# Reviewing a minibinder against a Spirochaetaceae zinc- or iron-chelating domain protein

The starting design is a 66-residue minibinder modelled against a zinc- or iron-chelating domain-containing protein from Spirochaetaceae. Every structure and binding outcome here comes from computation, not measurement.

Target sequence: MEKRFFCTQCGICCRYEEGFVFLSPRDLERLASFLGEEQDQVVEQHCRWVPLGAMDQLSLREQPNHDCVFWRDGGCLVYEARPLQCRTYPLWRHILEEPQGWNQEAESCPGIGIGRRVSLRAEKRSLRERQREQPVTRPRSESGAGRK

Starting binder: KLFYLHNYPLGVNVEITRNDIRRLKNKTEEEMEKIIEEILKKRGIEPTEEIKEKVIEAIITLIKIL

Computed backbone of the complex, before any changes:
Amino acid sequence: MEKRFFCTQCGICCRYEEGFVFLSPRDLERLASFLGEEQDQVVEQHCRWVPLGAMDQLSLREQPNHDCVFWRDGGCLVYEARPLQCRTYPLWRHILEEPQGWNQEAESCPGIGIGRRVSLRAEKRSLRERQREQPVTRPRSESGAGRK
Amino acid sequence: KLFYLHNYPLGVNVEITRNDIRRLKNKTEEEMEKIIEEILKKRGIEPTEEIKEKVIEAIITLIKIL
Repeated sequence: MEKRFFCTQCGICCRYEEGFVFLSPRDLERLASFLGEEQDQVVEQHCRWVPLGAMDQLSLREQPNHDCVFWRDGGCLVYEARPLQCRTYPLWRHILEEPQGWNQEAESCPGIGIGRRVSLRAEKRSLRERQREQPVTRPRSESGAGRK
Repeated sequence: KLFYLHNYPLGVNVEITRNDIRRLKNKTEEEMEKIIEEILKKRGIEPTEEIKEKVIEAIITLIKIL
């Protein structure tokens, strides 16, 4: 089946439910440059450390209603510099490779099924980028920093 | 918002969805192991004991903040 996608910027993947946007070092660089902030400022002001076993991973914060920290005024404030995780959606391994992954994701995202054809080259590029750009991590011994 | 988990120290990318987390909440560790084995196989990852243990540990710590 031919895959098609166009982001309508509807906000569904950014809003409503608990979740995480994990950042790579390059994501942090891009966000910092876009916002005109130092990387440490981005981490302190817009991110949280998420405990995952022995390590914490760096994620964007959520607002009290579970919207992404950057979802404001009907849009993403950092759309042009959005993290790799957001930029590669919906070309994620489980969505692309599980038998019903694409069709199930289409139930949530109105951009799935419209727009330009997604080539196999684009799929492979997405998976490779996600594998190469690992999240920022730290040892979990710094427990006090893991809050929202 | 996206829900995604890397199991980086093992060099294995494991994507964990919100639906996966819902299946894993309120389960015994034995029940979690079976579910995680299924998830790993579906995603093309050999579910060695080391990988399963690391993924379970990550999920248990993650669930505490959800």

The binder's N-terminal loop runs along the target's loops, with K1 and L2 making backbone hydrogen bonds to target C13 and F20, and H6 reaching target Q57, Q134 and P135. Binder E15 and R43 meet at target H94, while R18 and R22 in the first helix pair with target E17. The third helix lies across target F20, P51, L52 and G53.

Each mutant is built on, and compared with, the best design up to that point, called the working design. All replacements are in the binder.

## H6Y

With H6Y, predicted binding goes up. The loop histidine hydrogen-bonds to target Q57 and Q134 and rests against P135. Tyrosine gives up those bonds and lies against Q134 and P135, while binder R22 loses its salt bridge to target E17. The larger ring may cover this surface better, though the contacts alone do not explain the gain. H6Y enters the working design.

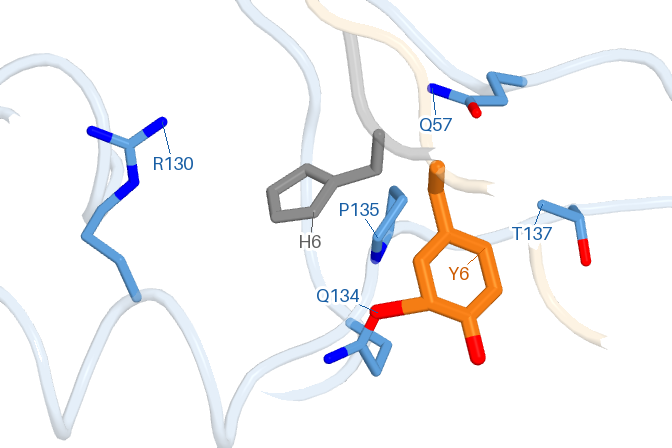
H6Y near target Q57, Q134 and P135, with the old side chain in gray, the new one in orange and target residues in blue. Each close-up shows one of several predicted models, with close polar atoms joined by dashes; the description keeps to bonds found in a majority of the models.

## F3W + Y6I + E15Y + R43Y

The F3W + Y6I + E15Y + R43Y mutant is predicted to be strongly affinity-reducing, and cannot be placed reliably on the target. Beforehand, binder F3 touches target F20, Y6 covers target Q134 and P135, and E15 and R43 form salt bridges with target R130 and E98, respectively. Tyrosines cannot supply those charges, but no single replacement can be blamed.

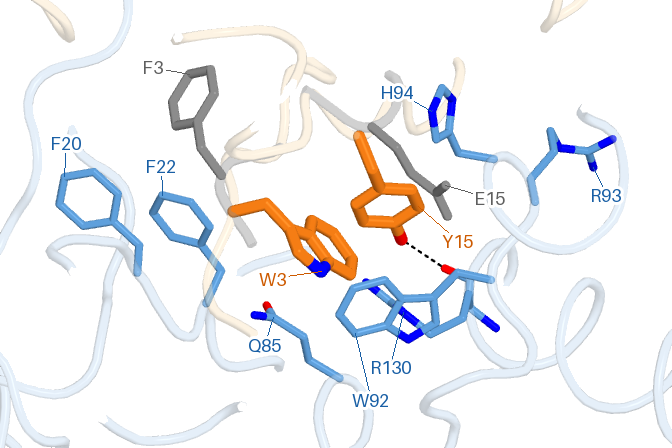
F3W and E15Y with target F20, W92, H94 and R130.

## K1V

What K1V does to predicted binding is weaken it. The terminal lysine forms a salt bridge with target E62 and hydrogen-bonds to the backbone of target C13, E17 and H66. Valine, short and uncharged, only grazes the target around C13 and G19. In this setting, little seems to compensate for the lost polar contacts, and K1 stays.

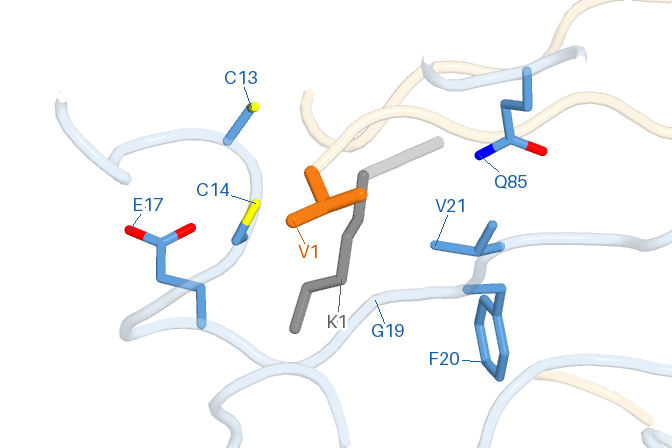
K1V beside target C13, E17, G19 and F20.

## L10A + P47L + E57T + A58V

When L10A + P47L + E57T + A58V is introduced, the modelled complex is far weaker, with no dependable binding position. Binder L10 and P47 have no lasting target contact to lose, whereas E57 and A58 in the third helix touch target G53 and L52. Threonine and valine branch close to the backbone and might unsettle that helix, but the loop replacements could also contribute.

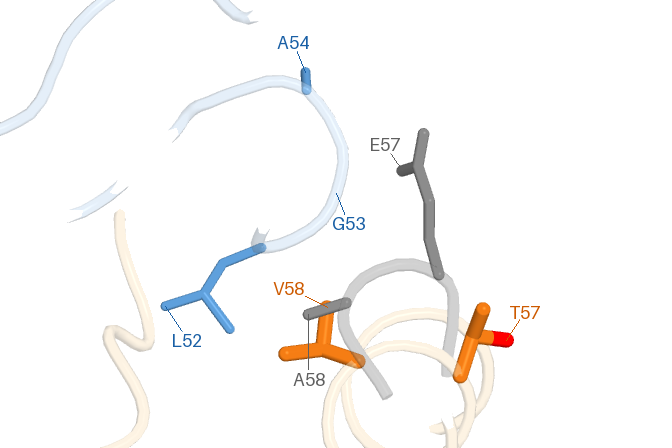
A58V and E57T opposite target L52, G53 and A54.

## T61N

The T61N variant shows poorer predicted binding. In the third helix, threonine sits against target P51 and G53 and hydrogen-bonds to their backbone. Asparagine touches only target L52, suggesting that its longer amide does not fit where the compact hydroxyl does. New contacts from binder F3 to target E18 and binder K42 to target E98 do not make up the difference.

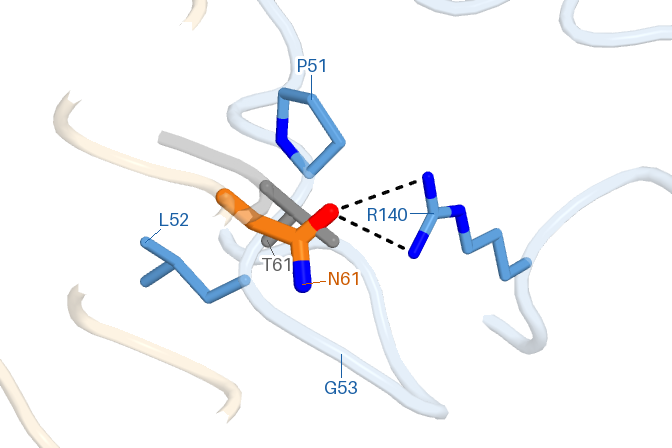
T61N next to target P51, L52 and G53.

## F3Y + T61I + L62T

With F3Y + T61I + L62T, predicted binding goes down sharply and the binder's placement becomes uncertain. T61I removes the hydroxyl facing the target backbone at P51 and G53. F3Y and L62T add polarity against target F20 and, for position 62, L52. Each is a plausible mismatch, but their effects cannot be separated.

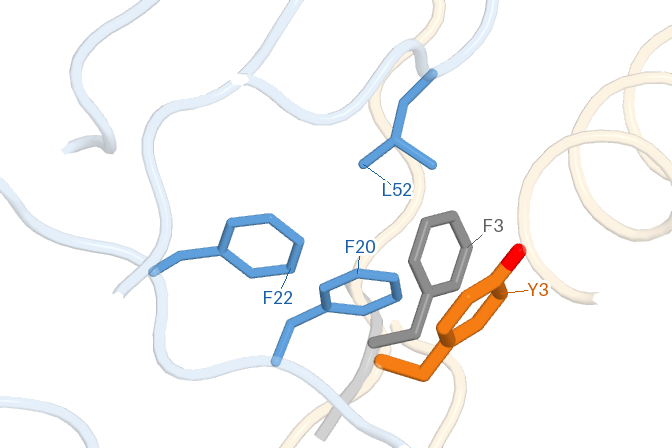
F3Y with target F20, F22 and L52.

## K1R

The K1R mutant is predicted to be affinity-neutral. Arginine retains lysine's salt bridge to target E62 and its bonds to the backbone of target E17 and H66, though not the backbone bond to C13. Elsewhere, binder G11 and K42 gain contacts with target Q131 and E98. One long, positive side chain seems to serve about as well as the other, so the working design keeps K1.

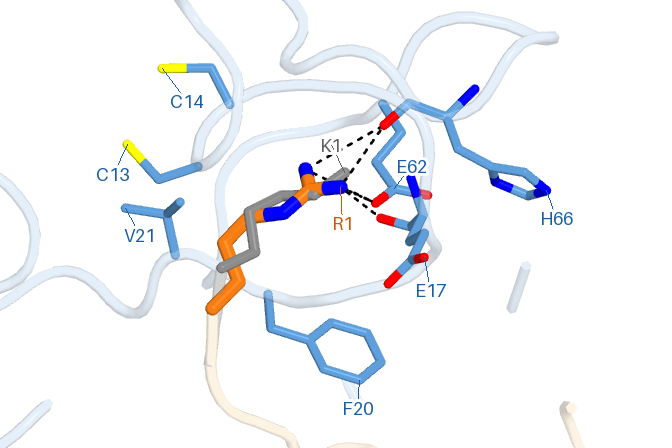
K1R among target C13, E17, E62 and H66.

## K1V + Y6I + Y8P + N26G

The predicted effect of K1V + Y6I + Y8P + N26G is to strengthen binding. Binder V1 loses lysine's salt bridge but now makes a backbone bond to target E17 and nestles among target G19, F20, V21, E62 and C68. Binder I6 leaves target Q134 and P135 and only brushes L52 and Q57. Positions 8 and 26 make no sustained contact before or after.

Since K1V alone lowers predicted binding, its effect apparently depends on its companions. Proline may reshape the loop and let valine settle differently, but nothing isolates that effect. All four replacements join the working design.

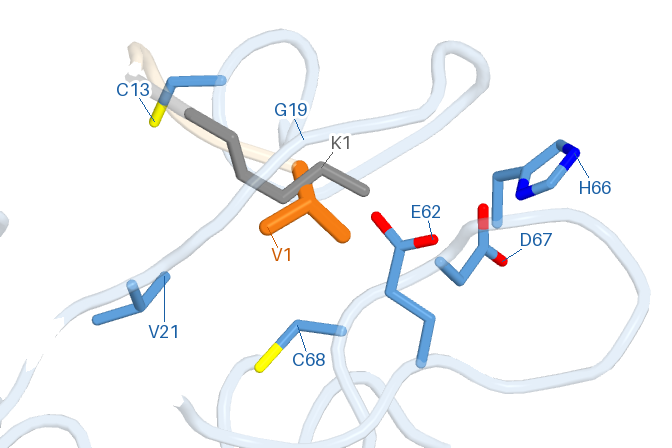
K1V surrounded by target G19, V21, E62 and C68.

## E57T

When E57T is introduced, the predicted complex is weaker. Glutamate in the third helix rests against target G53, which threonine hardly reaches. No salt bridge is involved, so the cost may come from reduced contact or from threonine's poorer fit in a helix. E57 stays.

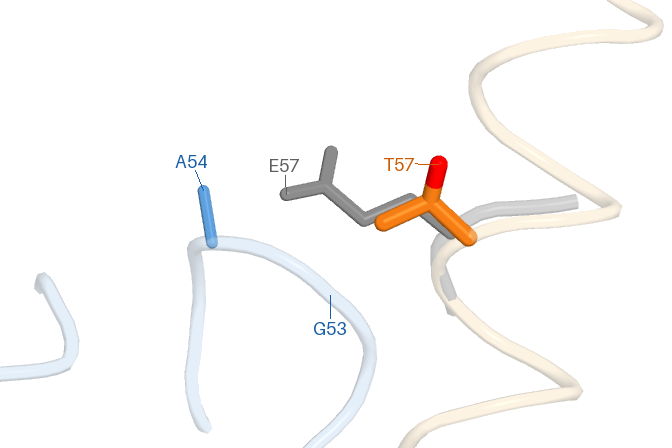
E57T facing target G53 and A54.

## R43I

The R43I variant shows far poorer predicted binding, and no trustworthy arrangement of the complex emerges. From the second helix, arginine lies against target H94 and forms a salt bridge with E98. Isoleucine has neither its reach nor its charge. Because this replacement is made alone, it points to binder R43 as an anchor.

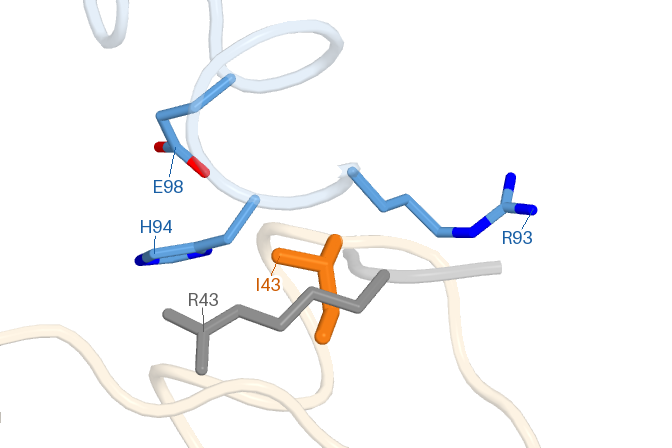
R43I near target R93, H94 and E98.

## L2H + F3P + A58D + L62I

With L2H + F3P + A58D + L62I, predicted binding falls steeply, leaving no reliable docking position. In the working design, binder L2 and F3 touch target W92 and make backbone bonds to target F20 and Q85, while binder A58 and L62 flank target L52. Proline restricts the loop and lacks a backbone NH, and aspartate puts charge beside a leucine. Either could hurt, but neither is tested alone.

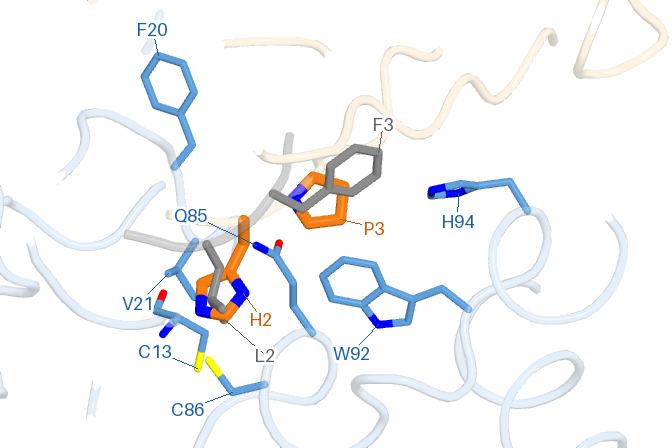
L2H and F3P with target C13, F20, Q85 and W92.

## L2I + N7L + N13K + E57L

The L2I + N7L + N13K + E57L mutant is predicted to be strongly affinity-reducing. Binder I2 still touches target W92, but trades leucine's backbone bond with target F20 for one with Q85. Binder L7 loses asparagine's contacts with target Q57, Q134 and P135. Binder K13 still bonds to the backbone of target R130, and L57 still meets target G53.

Binder E15 and R43 also lose their close fit against target W92 and H94, respectively. This suggests a shifted interface whose cause is unresolved.

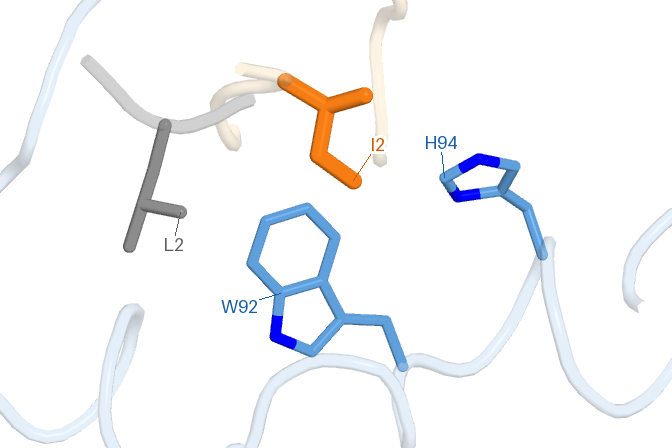
L2I near target W92 and H94, with the old binder superimposed on the new pose.

## R43K

What R43K does to predicted binding is weaken it greatly. Lysine keeps the positive charge but makes only glancing contact with target H94 and E98, and the salt bridge disappears. New loop contacts with target M55, W92 and Q131 do not compensate. Charge alone appears insufficient: the site probably needs the reach and flat guanidinium group of arginine.

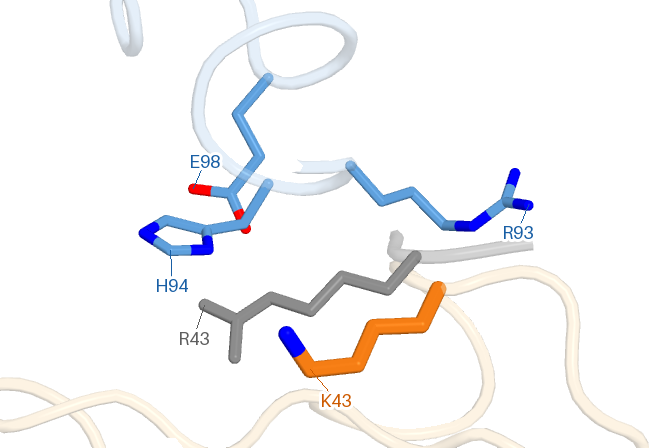
R43K alongside target H94 and E98.

## R22K + I56T + I65W

When R22K + I56T + I65W is introduced, the modelled complex is tighter. Binder positions 22 and 56 have no lasting target contact in either form. At the end of the third helix, I65 touches only target P51, whereas tryptophan spreads across target F20, R48, V50, P51 and K148. Binder W65 and L66 also gain backbone hydrogen bonds to target K148.

A broad ring suits this largely nonpolar patch and is the likeliest explanation, although I65W is not tested alone. All three replacements enter the working design.

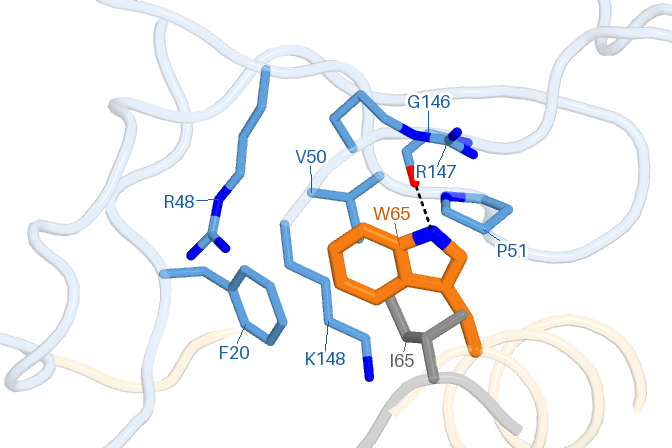
I65W with target F20, R48, V50, P51 and K148.

## E15M + K42R + R43I

The E15M + K42R + R43I variant shows much poorer predicted binding. Binder M15 touches target W92 and H94 but loses glutamate's hydrogen bonds to target R93 and H94 and its salt bridge to R130. Binder I43 loses steady contact with the target. Binder R42 forms a salt bridge with target E98, which K42 merely touches, yet this does not rescue the mutant. Given R43I's earlier result, the cost of E15M itself is unknown.

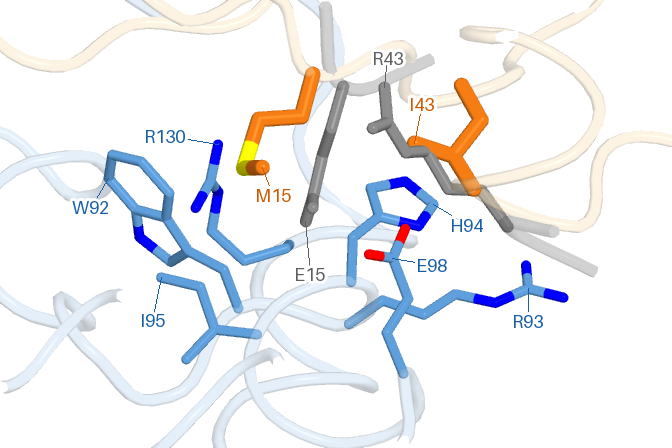
E15M and R43I near target W92, H94, E98 and R130.

## L2H + K42V + E57S

With L2H + K42V + E57S, predicted binding stays about level. Binder H2 keeps leucine's contacts with target C13, adds hydrogen bonds to target F20 and E105, and touches Y89 and W92. Binder V42 still meets target E98, but S57 scarcely reaches target G53, and binder E15 loses its salt bridge to target R130. Gains and losses may cancel. The working design is unchanged.

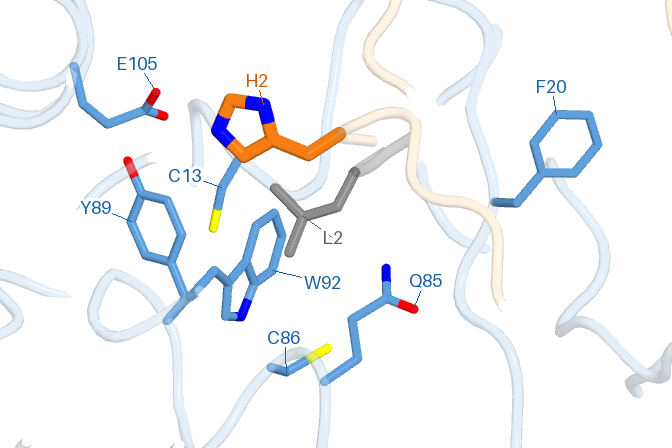
L2H among target C13, F20, Y89, W92 and E105.

## L5I + I6K + E15M

The L5I + I6K + E15M mutant is predicted to be strongly affinity-reducing, with the binder's position left in doubt. Binder L5 and I6 have only faint contacts around target L52, whereas E15 holds a polar network with target R93, H94 and R130. Losing that network is a plausible cause, although altering the loop or adding charge to it could also matter.

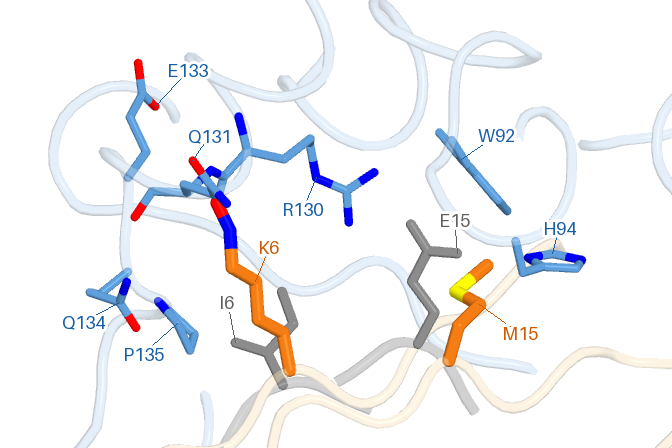
E15M and I6K with target W92, H94, R130 and Q134.

## G11H + N13Y + R43Y

The predicted effect of G11H + N13Y + R43Y is to weaken binding substantially. Binder H11 loses glycine's backbone bond to target Q131, and binder Y13 only skims target R93 and R130, losing asparagine's bond to the R130 backbone. Binder Y43 touches target R93 instead of H94 and E98. Binder K42 picks up a salt bridge to target E98 without rescuing the mutant. The result fits the other R43 replacements, though the bulkier loop residues may share responsibility.

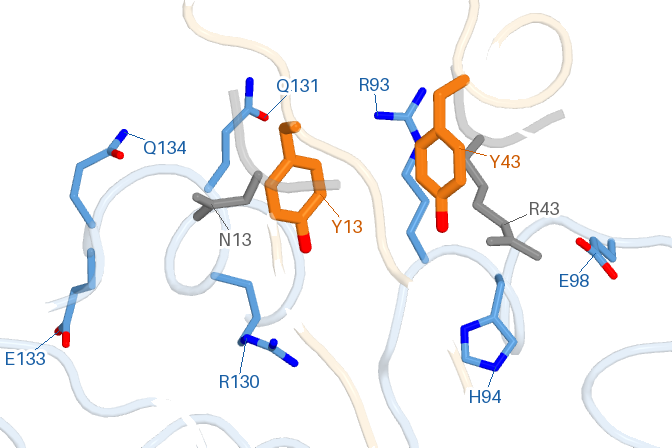
N13Y and R43Y near target R93, H94, E98 and R130.

## The resulting design

The best design carries K1V + H6I + Y8P + R22K + N26G + I56T + I65W. It is predicted to bind far better than the start, and its interface is modelled with confidence.

Final binder: VLFYLINPPLGVNVEITRNDIKRLKGKTEEEMEKIIEEILKKRGIEPTEEIKEKVTEAIITLIKWL

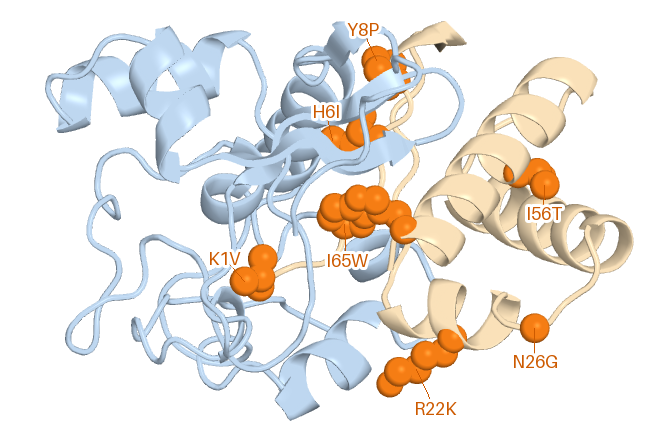
The whole final complex, with the target in pale blue, the binder in pale orange and side chains that differ from the start as orange spheres.

## What this target wants from a binder

The predictions most clearly favor arginine at binder position 43, against target H94 and paired with E98. Every mutant replacing it fares far worse, even with lysine, and a salt bridge from position 42 does not appear to substitute. They also favor binder E15, hydrogen-bonded to target R93 and H94, though it is only ever replaced alongside other residues. Binder R18 pairs with target E17 in the final model but is untested.

Along the third helix, the predictions favor T61 for bonding to the target backbone at P51 and G53, and glutamate over threonine at 57. Nonpolar A58 and L62 against target L52, and a large aromatic at 65 over target F20, V50 and P51, are supported only by combined replacements.

The N-terminal loop depends more on context. Its backbone bonds to target C13, R130 and Q131, from binder positions 1, 2, 11 and 13, appear worth preserving, and valine at position 1 is favored only with its accompanying replacements. On these predictions, avoid replacing R43, stripping the polar groups from positions 15 and 61, or assuming that a loop replacement behaves the same way in every background.